Substitutions in a minibinder against a bacterial sugar N-acetyltransferase

This site on bacterial dTDP-3-amino-3,6-dideoxy-alpha-D-galactopyranose 3-N-acetyltransferase poses a mixed chemical problem: its strands and loops expose backbone hydrogen-bonding groups among aromatic, aliphatic and charged side chains. A 71-residue minibinder meets it mainly through its third and fourth strands. All structures and outcomes here are a model's predictions, not laboratory measurements.

Target sequence: MENFTTIGKKCKLETGSYITAYSVVEDYCFIAPNVTTTNDNYLGRTKERFKHFKGVTVRRGGRIGGGAVILPGLEIGRDAVVAAGAVVTKNVPPRQIWAGVPANYFRDTPEAQLLENQGWD

Starting binder: DPPDPTVTKIEDVTITLKDGTWTIESDDPDLEVIVLESSDDYLKIKIYDTEDGDSTYLTIENGNVIAADEQ

Structure prediction before any mutation:
Amino acid sequence: MENFTTIGKKCKLETGSYITAYSVVEDYCFIAPNVTTTNDNYLGRTKERFKHFKGVTVRRGGRIGGGAVILPGLEIGRDAVVAAGAVVTKNVPPRQIWAGVPANYFRDTPEAQLLENQGWD
Amino acid sequence: DPPDPTVTKIEDVTITLKDGTWTIESDDPDLEVIVLESSDDYLKIKIYDTEDGDSTYLTIENGNVIAADEQ
Repeated sequence: MENFTTIGKKCKLETGSYITAYSVVEDYCFIAPNVTTTNDNYLGRTKERFKHFKGVTVRRGGRIGGGAVILPGLEIGRDAVVAAGAVVTKNVPPRQIWAGVPANYFRDTPEAQLLENQGWD
Repeated sequence: DPPDPTVTKIEDVTITLKDGTWTIESDDPDLEVIVLESSDDYLKIKIYDTEDGDSTYLTIENGNVIAADEQ
């Protein structure tokens, strides 16, 4: 099995980030400093962990605040935002801001912040 | 014509930059590649060898490897 990670165009992954193998970060994503993704749900136990490594998927325009933690195999939806310091334990739907530990819905992404309203492309 | 991709190969890890998109592949299942920092013309990765626990840090800027450190 080849490791395969893709980082799309116009992405910024800030210093201190830890984006594990098998990850997909689509175009126009922003990942603030010290964001950690993990790919091991077994925390170093059992040989089964090698068969279940999963990266993170950050859909087009997704943004992740500083110091957030994303558990294995999760998707951050299009134009979604993970607030700083959040621990994401479930997929984050598109166009929503999720915050807290564990992260939960906080509000919709403000209209002015949507990628489609930036005049990019 | 679109710009030609920039390809960097170190051991069994292939790093390609094409039209602003980074692709990182490994032909060695014992290597895990972690992305530590990235922009359109800059990439910093950790190549972790799960067999012996060694790590190699690689930094690429403007198509050139500007740092390669083993720990």

Each step modifies the template, the best design so far. Residues belong to the binder unless marked as the target's.

1. T to D at position 21 is paired with I to L at position 34. In strand 3, T21 rests against target G8; in strand 4, I34 contacts target Y18 and I19. The pair is predicted to weaken binding greatly and is discarded. No reliable pose emerges, and neither substitution can be blamed alone.

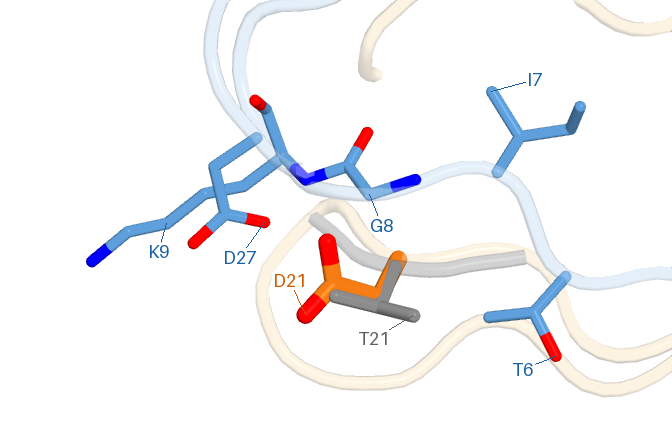
T to D at position 21, overlaid on the template's pose near target G8 and D27, with the old side chain gray, the new orange and target residues blue. These views use one predicted model apiece and draw its polar contacts as dashes; the description keeps to bonds found in a majority of the models.

2. T to E at position 21 accompanies K to F at position 46. T21 lies against target G8, while K46, in strand 5, grazes target Y18. Predicted binding weakens, and the template stands. The pose is again uncertain. Both steps put an acid near target D27, so repulsion is plausible, though neither isolates it.

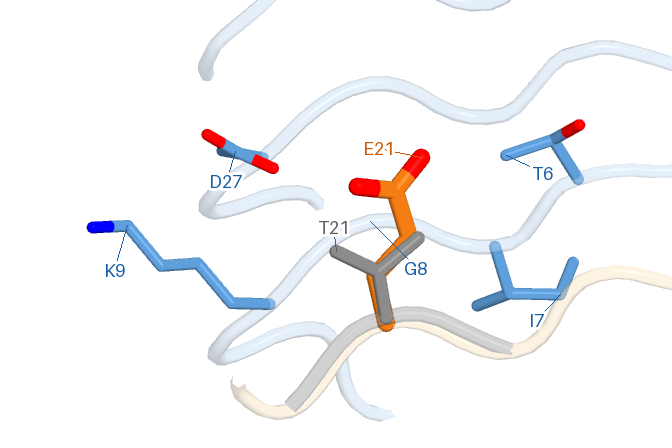
T to E at position 21, overlaid on the template's pose near target G8, K9 and D27.

3. E to K at position 25 replaces a strand 3 residue that contacts target F4 and lies close to target E2. This is predicted to strengthen binding and is carried forward. Lysine keeps the contact with target F4, so the gain probably comes from relieving repulsion between the two acids.

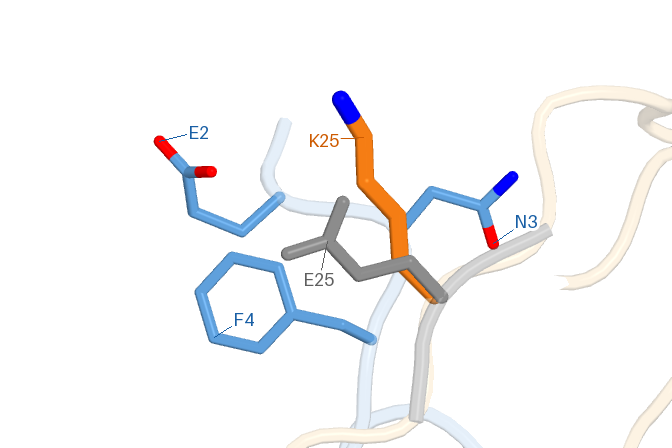
E to K at position 25, with target E2, N3 and F4.

4. I to E at position 34 alters a side chain lying against target Y18. Modelled binding is much weaker, so isoleucine stays. The variant cannot be placed with confidence; the cost of stripping water from a carboxylate beside the ring may be responsible.

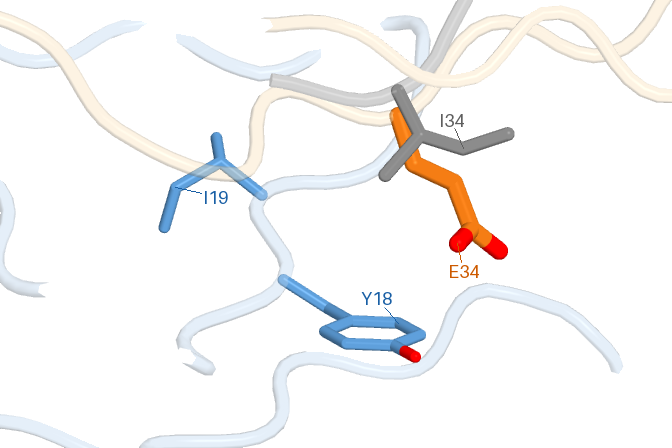
I to E at position 34, with target Y18 and I19.

5. This step combines I to V at position 24, K to R at 25, L to N at 36 and S to P at 38. I24 and S38 form backbone hydrogen bonds with target T5 and L13, respectively; K25 contacts target F4, and L36 skims target E14 through Y18. The set is predicted to weaken binding sharply and is dropped. The pose changes, leaving all four positions without stable contacts. Proline, which lacks an amide hydrogen, may disrupt pairing with target L13, but its effect is not isolated.

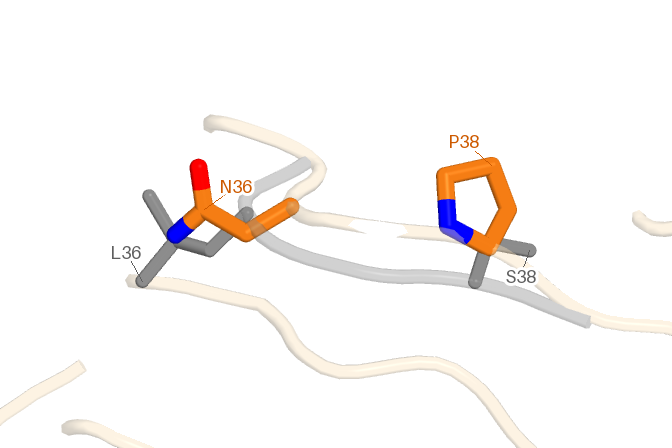
S to P at position 38 and L to N at 36, with the old binder overlaid on the new pose and no target residue near enough to draw.

6. T to E at position 50 changes a loop residue with no lasting target contact. Predicted binding is essentially unchanged, and threonine remains. E50 forms a salt bridge with target R49, perhaps too exposed to water to add much.

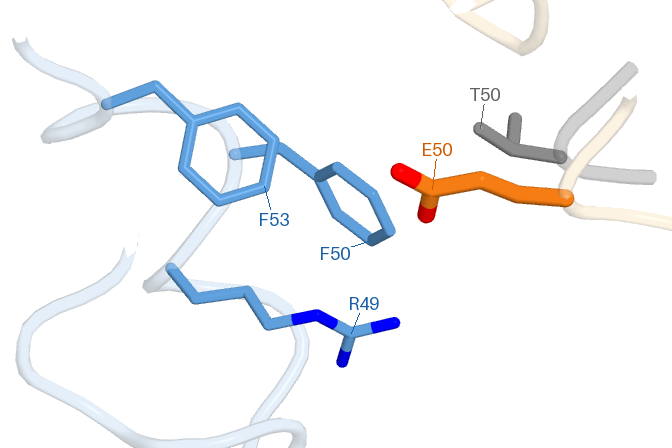
T to E at position 50, with target R49, F50 and F53.

7. S to A at position 38 comes with K to E at position 46. S38 pairs with and rests against target L13, while K46 brushes target Y18. Together they are predicted to strengthen binding, and both enter the template. Their contacts stay the same, and E32 loses a hydrogen bond to target N39, so the contacts do not explain the gain.

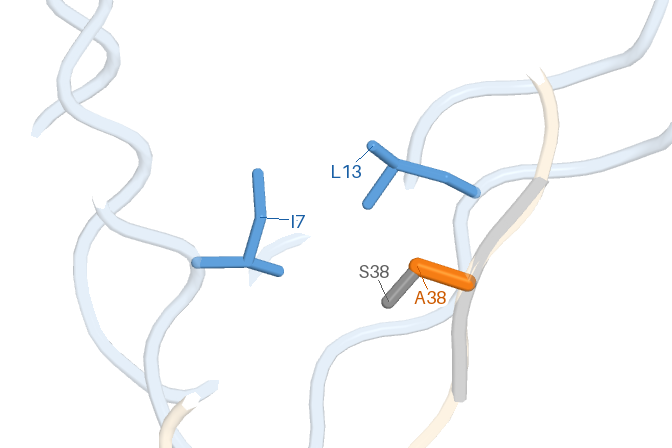
S to A at position 38, with target I7 and L13.

8. V to P at position 33 joins T to E at position 50. V33 shares a backbone hydrogen bond with target A21; T50 has no regular partner. Computed binding weakens greatly, and neither is kept. No dependable pose results. Because E50 alone is neutral in step 6, suspicion falls on proline interrupting backbone pairing in this template.

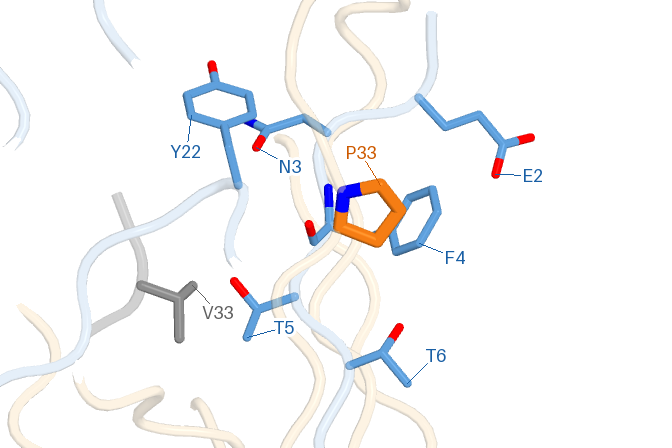
V to P at position 33, overlaid on the template's pose near target N3, F4, T5 and Y22.

9. The substitutions are K to D at position 18, E to L at 32, I to N at 34 and T to E at 50. K18 and T50 lack stable contacts, E32 grazes target N39 and F53, and I34 leans on target Y18. The combination is predicted to strengthen binding and becomes the template. L32 now contacts target A21. N34 lies against target Y18 and T20 and hydrogen-bonds to target Y18 and the backbone of target A21. E46 also gains a hydrogen bond and packing with that tyrosine. E50 forms a salt bridge with target R49 and meets target F50, while D18 stays unengaged. The polar network plausibly helps, since a neutral amide can both donate and accept hydrogen bonds, but no substitution earns sole credit.

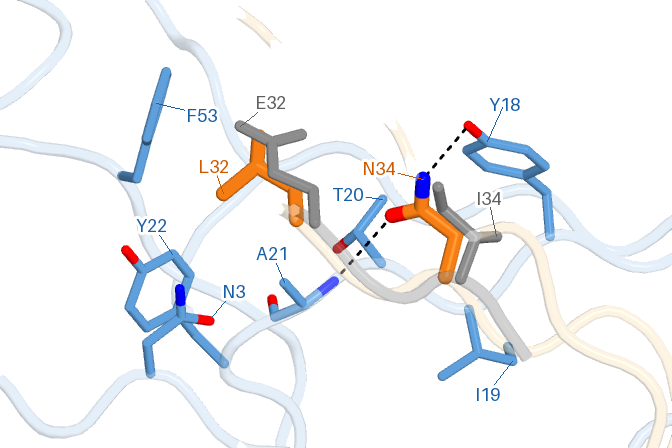
I to N at position 34 and E to L at 32, with target Y18, T20, A21 and Y22.

10. V to P at position 33 is combined with D to E at position 69. V33 pairs with the backbone of target A21, and D69, in strand 7, makes no persistent contact. Predicted binding strengthens, and both are retained. P33 only brushes target T5, T20 and A21, E69 remains unengaged, and L31 loses its backbone hydrogen bond to target N3. These contacts leave the gain unexplained. The contrast with step 8 suggests that the new neighbours, L32 and N34, let the strand accommodate proline.

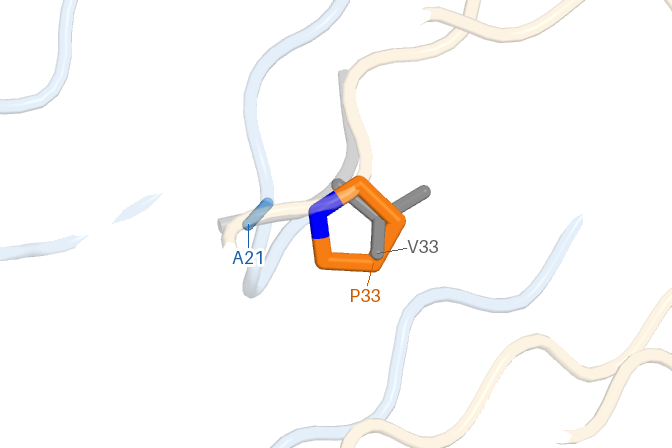
V to P at position 33, with target A21.

11. K to F at position 25 accompanies E to M at position 50. K25 touches target F4; E50 pairs with target R49 and lies against target F50 and F53. Modelled binding scarcely moves, and the template is unchanged. Both new residues keep the aromatic contacts, but the salt bridge disappears. That bridge may be dispensable, or the two effects may cancel.

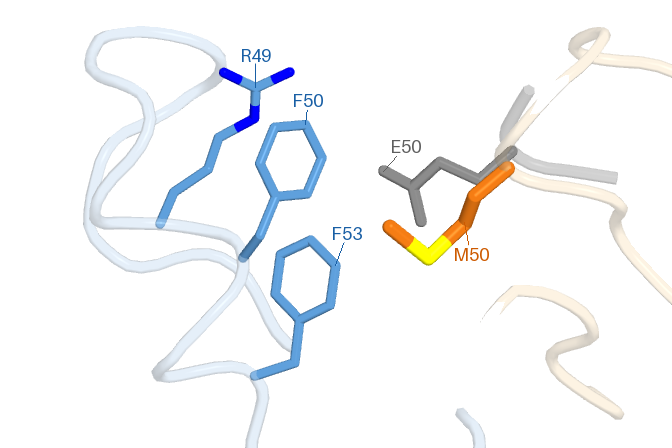
E to M at position 50, with target R49, F50 and F53.

12. E to W at position 37 replaces a strand 4 residue resting on target T15. It is predicted to weaken binding, so glutamate stays. Tryptophan still reaches only target T15, suggesting that its large ring finds no pocket on this polar loop.

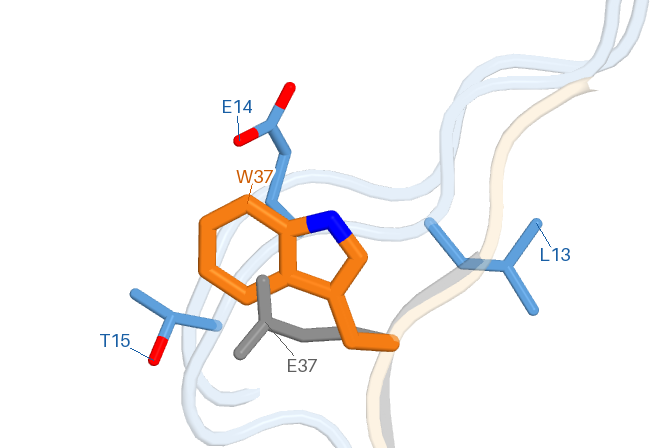
E to W at position 37, with target L13, E14 and T15.

13. E to D at position 46 shortens a side chain that touches and hydrogen-bonds to target Y18. Binding is predicted to stay about level, and E46 is kept. Aspartate preserves both interactions, so either acid appears able to reach the tyrosine.

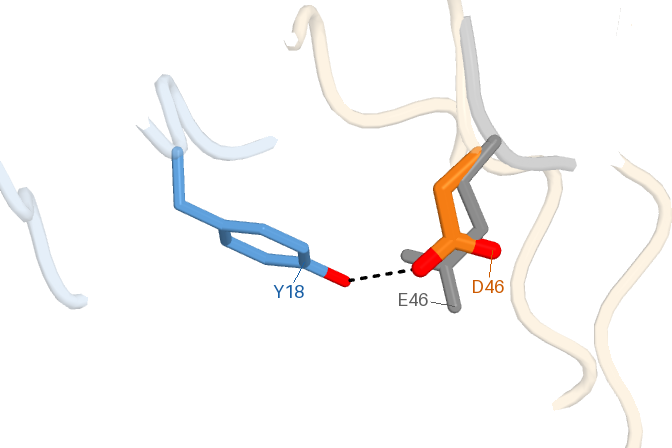
E to D at position 46, with target Y18.

14. I to F at position 24 is paired with P to Y at position 33. I24 contacts target T5 and pairs with its backbone; P33 skims target T5, T20 and A21. Predicted binding weakens greatly, and the pair is discarded. Yet F24 adds contact with target I7, Y33 lies along target N3 to T5 and hydrogen-bonds to the backbone of target N3, F4 and A21, and L31 regains its bond to target N3. The added contacts do not explain the loss, although two bulky rings could strain the paired strands.

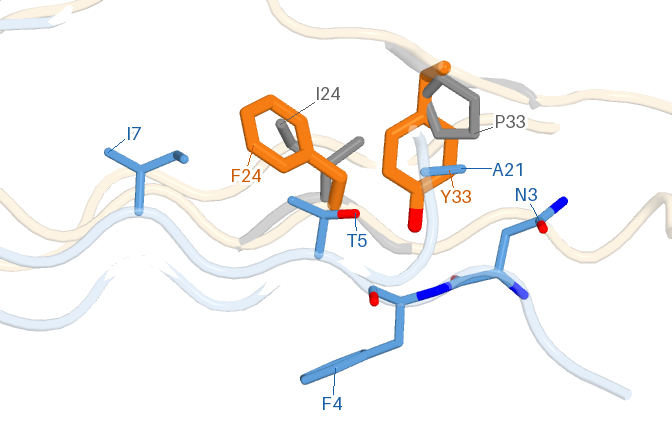
P to Y at position 33 and I to F at 24, with target N3, F4, T5, I7 and A21.

15. This step makes T to S at position 21, K to H at 25, N to R at 34 and E to K at 50. T21 and K25 touch target G8 and F4, respectively; N34 engages target Y18, T20 and A21, and E50 meets target R49, F50 and F53. The set is predicted to weaken binding and is not adopted. H25 keeps its contact, S21 adds a hydrogen bond to the backbone of target K9, and L31 and P33 gain backbone bonds. However, R34 retains only target Y18, E46 loses that tyrosine, V35 leaves target I7, and K50 keeps only target F50. A disrupted polar network and a positive charge near target R49 may both contribute.

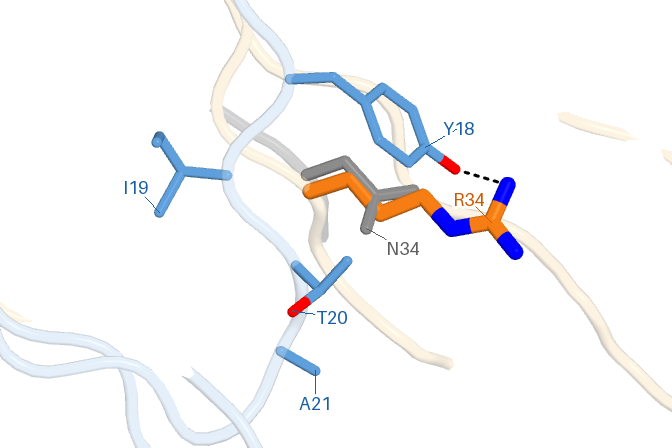
N to R at position 34, with target Y18, I19, T20 and A21.

16. The substitutions are D to Q at position 19, E to H at 37, A to M at 38 and E to W at 50. D19 grazes target K9, E37 contacts target T15, A38 pairs with target L13, and E50 engages target R49, F50 and F53. Computed binding is far weaker, so the template stands. Q19 changes little, H37 adds target E14, M38 adds target I7, C11 and K12, and W50 loses the salt bridge. W22 and I24 lose packing against target I7 and T5, respectively, and D40 loses its hydrogen bond to the backbone of target K10. Methionine may wedge these neighbouring contacts apart, though it is not tested alone.

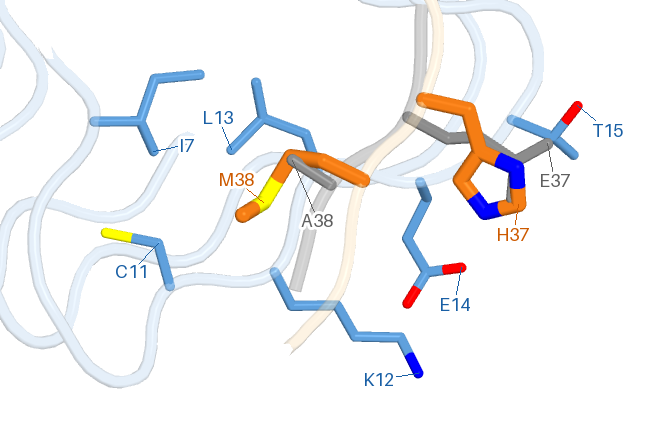
A to M at position 38 and E to H at 37, with target I7 and C11 through T15.

17. P to M at position 33 replaces a residue in light contact with target T5, T20 and A21. Binding is predicted to weaken, and proline stays. M33 contacts target N3 and makes a backbone hydrogen bond to target T5, while D28 gains one to target N3. Extra contacts again accompany a loss; proline's compactness or rigidity may matter more once L32 and N34 are present.

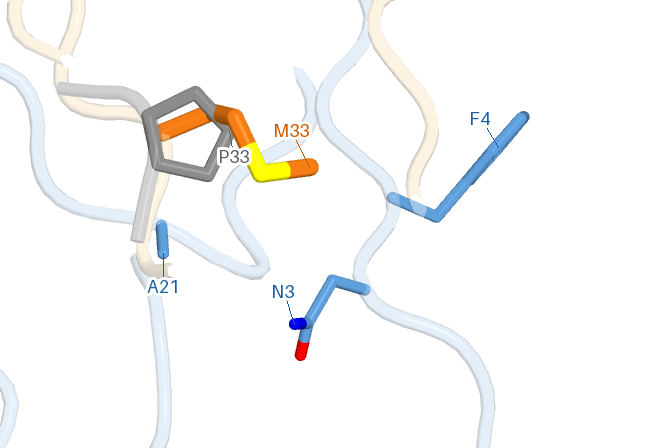
P to M at position 33, with target N3, F4 and A21.

The best design is the template from step 10, which has a confidently modelled interface and is predicted to bind far more strongly than the start. It carries D18, K25, L32, P33, N34, A38, E46, E50 and E69.

Final binder: DPPDPTVTKIEDVTITLDDGTWTIKSDDPDLLPNVLEASDDYLKIEIYDEEDGDSTYLTIENGNVIAAEEQ

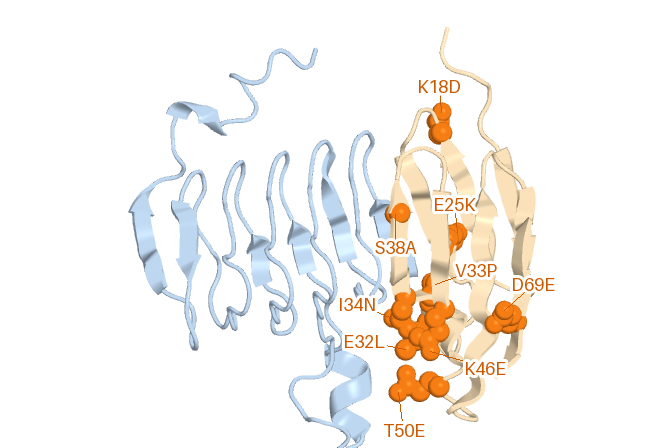
The final complex, with the target pale blue, the binder pale orange and side chains that differ from the start as orange spheres.

The predictions favor a binder built on backbone pairing: W22, I24 and S26 with target I7, T5 and N3, and V35 and A38 with target I19 and L13. Around this frame, they favor a non-acidic residue at 25 that can lie against target F4, the only gain traced to a single substitution. In combination, they also favor leucine at 32 against target A21 and Y22, a small residue at 38, and a neutral amide at 34 with either acid at 46 around target Y18. D40 pairs with target K10, while position 50 needs to reach target F50 and F53 more evidently than it needs a salt bridge. Proline at 33 is favored only in a design that includes L32 and N34. The predictions disfavor glutamate at 34, tryptophan at 37 and methionine at 33 and, less certainly, acids at 21, aromatic rings at 24 and 33, and proline or bulk at 38.